A histidine on an exposed helix sits in the middle of the site, with a tyrosine and a phenylalanine of the binder resting against it. It belongs to bacterial S-adenosylmethionine decarboxylase proenzyme, the precursor of an enzyme of polyamine synthesis, and the binder is a nanobody.

The target sequence is: MKALGSHLILELYSCPAALLDDPQHVASVMTSAVEASGATLIKPFFHQFAPQGVSGVIIISESHFTIHTWPEYGYAAVDVFTCGDVIDMDVAAQTLRDGFRAQSIQKMMFSRGMLDLPPEMIKHKPDAQALPLPVEN

The starting nanobody is: EVQLVESGGGLVQPGGSLTLSCAASGFSISNYYMAWYRQAPGKKRELVAGISRVGVPFYMDSVKGRFTISRDNAKNSVYLQMNSLRAEDTAVYYCAAMNTDGEYKLYWGQGTLVTVSS

Every structure and outcome here is computed rather than measured, and a change in binding means a change in how a prediction rates the interface. Residues are numbered sequentially along each chain, without an antibody numbering scheme.

In the starting model, the nanobody's Y33 in CDR1 lies against target Q24, H25 and S28, and hydrogen bonds to the histidine. Its framework residues Y37, K44, R45 and L47 follow the same helix, with R45 forming a salt bridge to target E35. CDR2 reaches toward target G99 and R101, while CDR3 spans from the helix to target P44 and F46. Each mutant is made from the best design so far, called the working design, and is compared with it.

What happens when CDR3 receives the edit Y104K? The modelled interface deteriorates sharply. The tyrosine rests on target P44, a nonpolar ring on a strand, whereas the lysine mutant cannot be placed on the target with confidence. A plausible reading is that this surface offers a charged group nothing in return for the water it would have to shed.

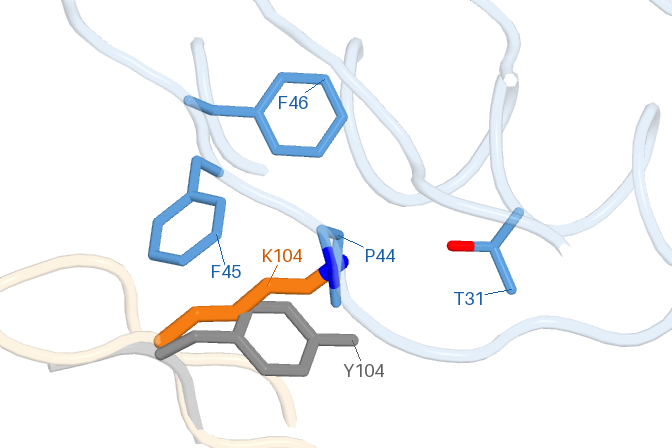
Y104K is laid onto the earlier design's pose near target T31, P44, F45 and F46, with the old side chain in gray, the new one in orange and target residues in blue. The close-ups each come from a single predicted structure, whose polar contacts are dashed; the text follows the consensus of the predictions, so the two can differ.

How does R53H, in CDR2, fare? Its predicted effect is negative. The arginine only grazes target Q24, and the histidine mutant has no reliable docked arrangement to inspect. Histidine is shorter and mostly uncharged, but so faint an original contact does not explain the loss.

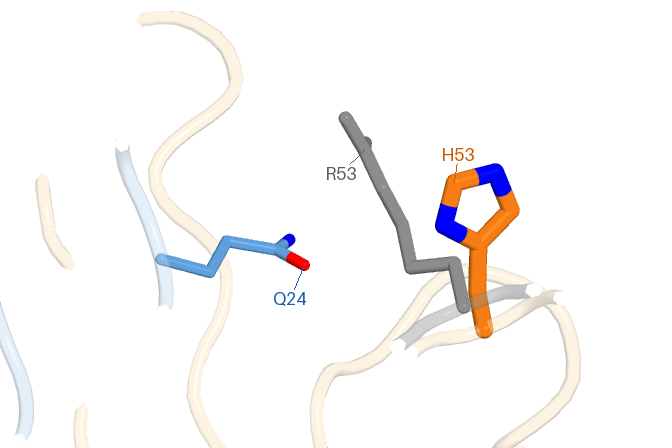
R53H is shown beside target Q24.

And what does a histidine do in CDR3, as D101H? Here the predicted effect is strongly negative. The binder's aspartate hardly reaches target Q24, yet without it the placement of the nanobody becomes uncertain. It may help to shape the loop, although its contacts with the target give no evidence for that.

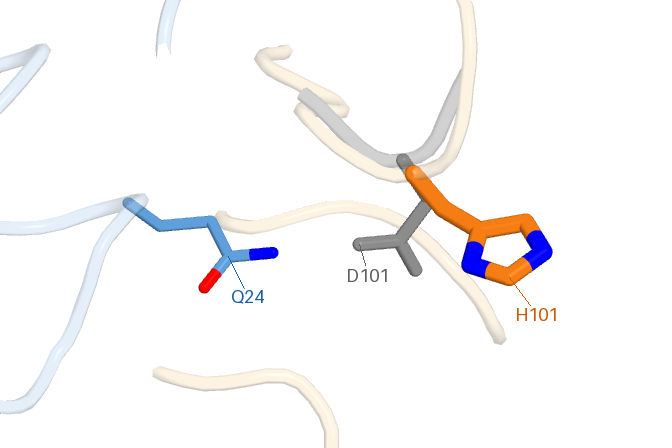
D101H is drawn with target Q24.

What if a small amide in the same loop becomes a large aromatic ring, through N99Y? The modelled interface deteriorates. The binder's asparagine makes only glancing contact with target Q24, and the prediction settles on no trustworthy complex for the tyrosine mutant. The contacts leave the cause open.

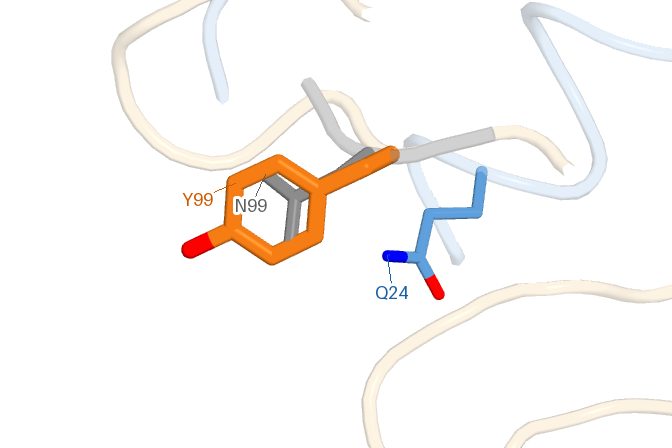
N99Y appears alongside target Q24.

Does it matter if Y59W enlarges an aromatic side chain in CDR2? It does, and the predicted effect is negative. The tyrosine hydrogen bonds to target R101 through its backbone, which tryptophan could in principle do too, but the mutant gives no dependable pose in which to check. The broad double ring may be awkward to accommodate in this design.

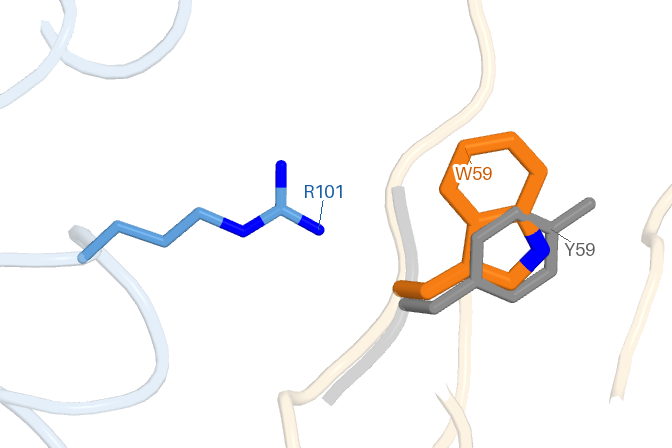
Y59W is shown with target R101.

What does an acidic side chain do in CDR3, as in Y104E? The modelled interface deteriorates by a wide margin. The tyrosine that lay against target P44 is gone, and no convincing binding position emerges. Since glutamate and lysine both fare badly, the likely difficulty is charge of either sign beside a nonpolar patch.

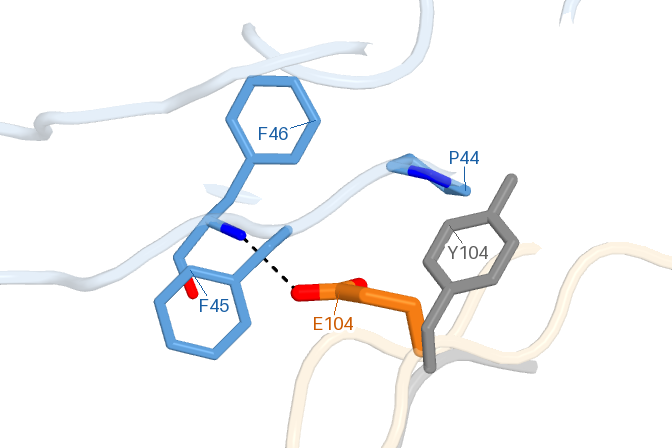
Y104E is drawn near target P44, F45 and F46.

How much difference does one added hydroxyl make, with F58Y in CDR2? The predicted effect is large and negative. The phenylalanine nestles among target L19, H25, G99 and R101, while the tyrosine mutant cannot be docked with any certainty. That pocket may lack either the room for a hydroxyl or a partner to hydrogen bond with it.

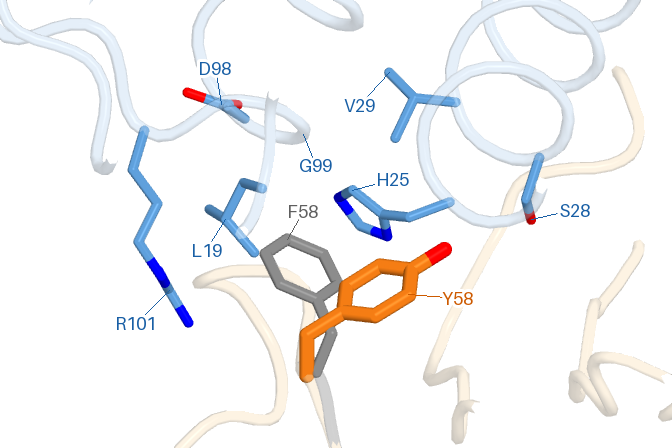
F58Y is laid onto the earlier design's pose among target residues including L19, H25, G99 and R101.

What comes of putting a proline into CDR2 with R53P? The modelled interface deteriorates, so the starting sequence remains the working design. The arginine's light brush with target Q24 gives way to an uncertain pose, as it does with histidine. Two such different replacements suggest that arginine contributes something here, but the contacts do not reveal what.

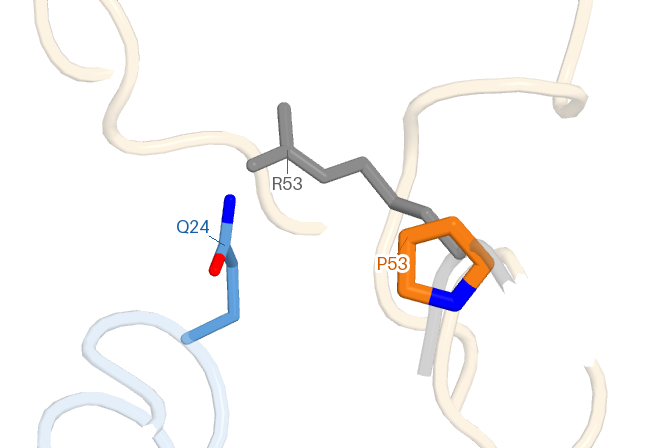
R53P appears next to target Q24.

What about exchanging one hydrophobic residue for another in CDR3, with M98I? The modelled interface improves greatly. Methionine lies against target A27 and S28, whereas isoleucine sits against Q24 and S28, a turn apart on the helix. Farther along, the binder's R45 gains close packing with target E35 and a backbone-to-backbone hydrogen bond with target A36. Isoleucine is branched near the backbone and less flexible, so it may seat the nanobody more snugly along the whole helix. M98I enters the working design.

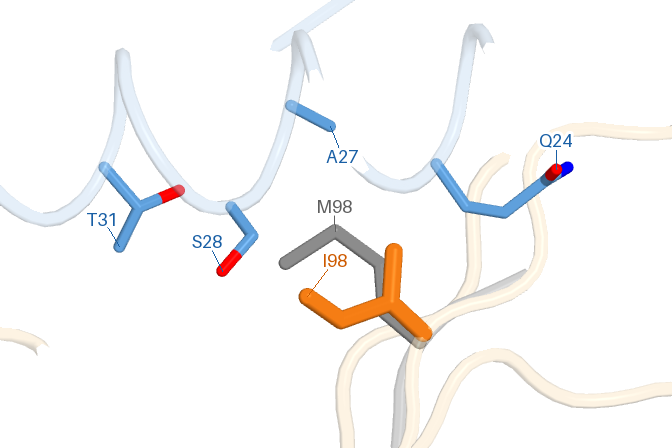
M98I is shown against target Q24, A27, S28 and T31.

With that edit in place, how does Y59R in CDR2 behave? The predicted effect is about neutral, and the tyrosine stays. Arginine makes the same backbone hydrogen bond to target R101, a contact that needs no particular side chain. That does not make every residue acceptable, given the result for tryptophan, although that mutant lacks M98I and the two are not strictly comparable.

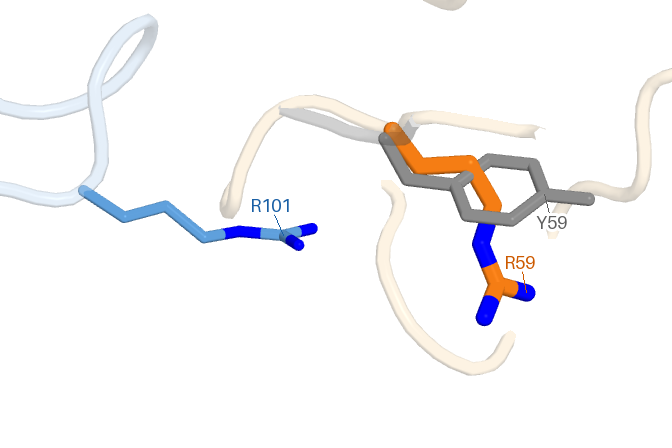
Y59R is drawn beside target R101.

What follows when F58M replaces a CDR2 ring with a flexible nonpolar chain? The modelled interface deteriorates severely. Where phenylalanine touches target L19, H25, G99 and R101, methionine keeps only H25. Taken with the tyrosine mutant, this suggests that the pocket needs a flat, unsubstituted ring to span it, and that hydrophobic character alone is insufficient.

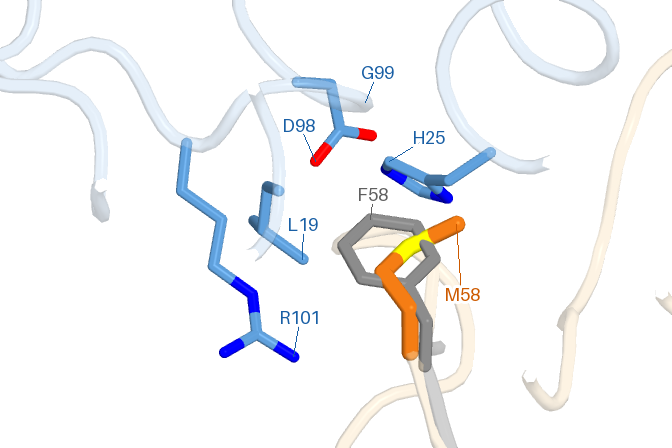
F58M is shown among target L19, H25, D98, G99 and R101.

How does CDR3 respond to T100L? The predicted effect is strongly negative. In the working design, threonine contacts target P23, Q24 and F46 and hydrogen bonds to Q24. Leucine keeps all of those neighbours but loses the bond, and a new hydrogen bond from the binder's Y104 to target T31 does not compensate. The position appears to need a small polar side chain, though this mutant cannot separate the lost bond from the added bulk.

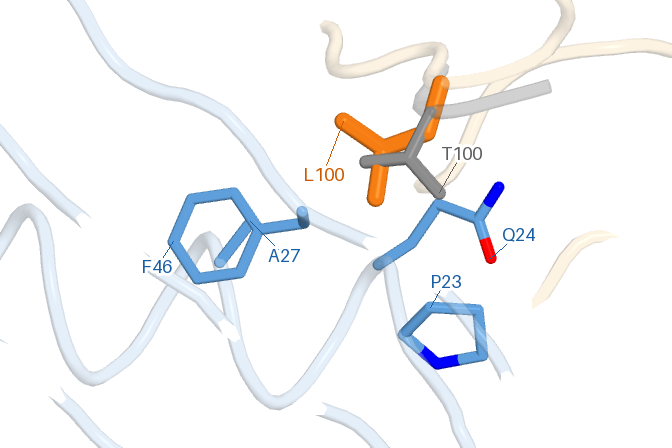
T100L appears with target P23, Q24, A27 and F46.

What does N99Y do now that its neighbour is an isoleucine? The modelled interface is essentially as good as before, and the edit is not kept. Tyrosine, like asparagine, only skims target Q24, and elsewhere the binder's Y37 loses a hydrogen bond to target S28 at no evident net cost. The same edit is harmful in the starting sequence, so the design carrying M98I may be better able to absorb a disturbance.

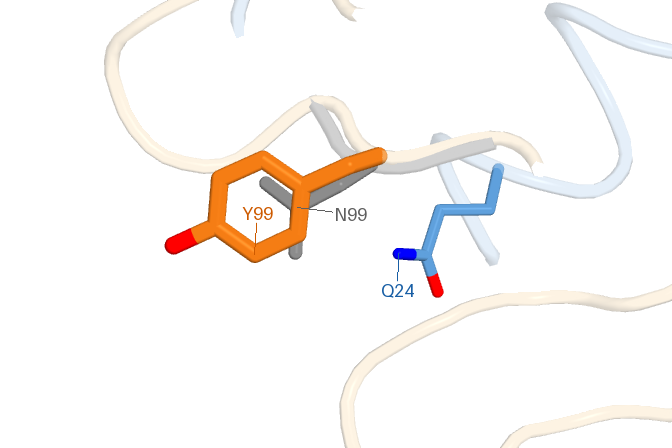
N99Y is drawn near target Q24.

What is the effect of K105T, which removes a positive charge from CDR3? The modelled interface improves. Neither lysine nor threonine holds a lasting contact with the target, but the binder's adjacent Y104 gains a hydrogen bond to target T31. The benefit is presumably indirect, perhaps because a branched threonine favors a backbone shape that presents its neighbour well. K105T joins M98I in the working design.

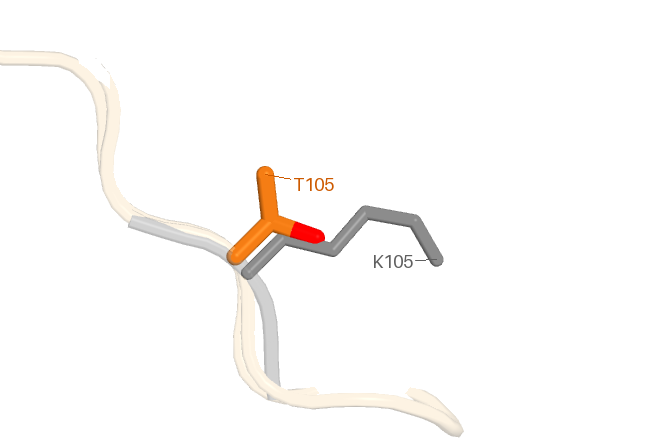
K105T is shown alone, with no target residue close enough to be drawn.

What happens if Y104F then takes the hydroxyl off that neighbour? The predicted effect is positive, and the edit is carried forward. Phenylalanine keeps the tyrosine's contacts with target P44 and F46 while giving up the hydrogen bond to T31. That bond is evidently dispensable, which also cautions against crediting it for the effect of K105T. A hydroxyl must give up bonds to water to enter an interface, and a wholly nonpolar ring may simply suit this patch better.

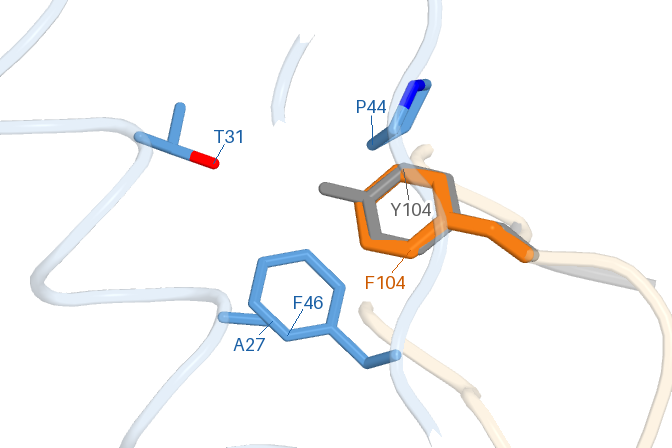
Y104F is shown with target A27, T31, P44 and F46.

And what if that ring becomes a chain, through F104M? The predicted effect is close to nil, so phenylalanine stays. Methionine covers target P44 and F46 as the ring does, and also reaches A27. Across all the variants at this position, nonpolar bulk seems to matter more than aromaticity, in contrast to binder position 58, where the same exchange is very costly.

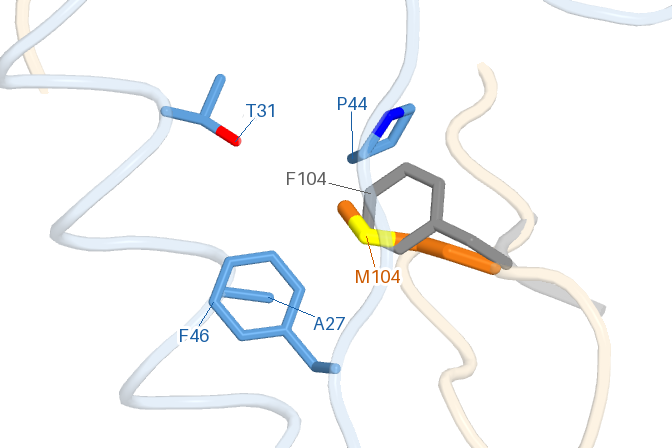
F104M is drawn among target A27, T31, P44 and F46.

The best design overall carries M98I, Y104F and K105T. Its modelled interface is greatly improved over the start and is predicted with confidence, though whether it binds in practice is unknown.

Its sequence is: EVQLVESGGGLVQPGGSLTLSCAASGFSISNYYMAWYRQAPGKKRELVAGISRVGVPFYMDSVKGRFTISRDNAKNSVYLQMNSLRAEDTAVYYCAAINTDGEFTLYWGQGTLVTVSS

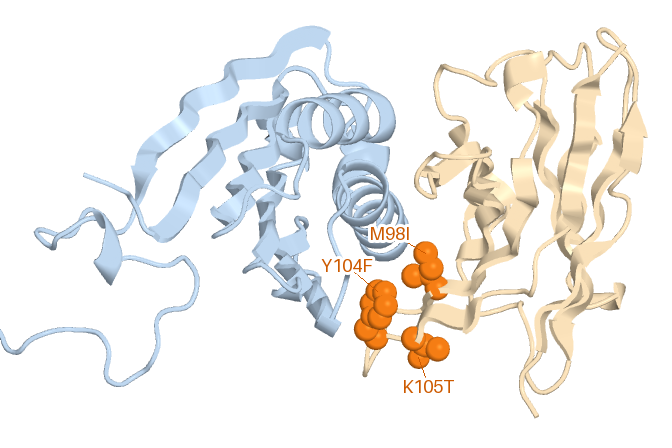
The whole final complex is shown with the target in pale blue, the binder in pale orange and the side chains that differ from the start as orange spheres.

For this target, the predictions favor a binder that lies along the helix bearing H25 and holds a patch on either side. Along the helix, the binder's Y33, Y37, R45 and L47 supply packing, hydrogen bonds and a salt bridge, although no mutant tests them. Near target Q24, the favored binder residues are a compact, branched isoleucine at 98 and a small, hydrogen-bonding threonine at 100. On one side, binder position 58 does best with phenylalanine, set among target L19, H25, G99 and R101, and that arginine is also held by the backbone of binder residue 59 and a salt bridge from binder D61. On the other side, target P44 and F46 favor a nonpolar residue at binder position 104, either phenylalanine or methionine, with threonine preferred to lysine at 105.

The predictions argue against a charge at binder position 104, a hydroxyl or a flexible chain at 58, leucine at 100 and, in the starting sequence at least, tryptophan at 59. They also favor leaving the binder's R53 and D101 in place, since replacing either harms the starting model even though both scarcely meet the target.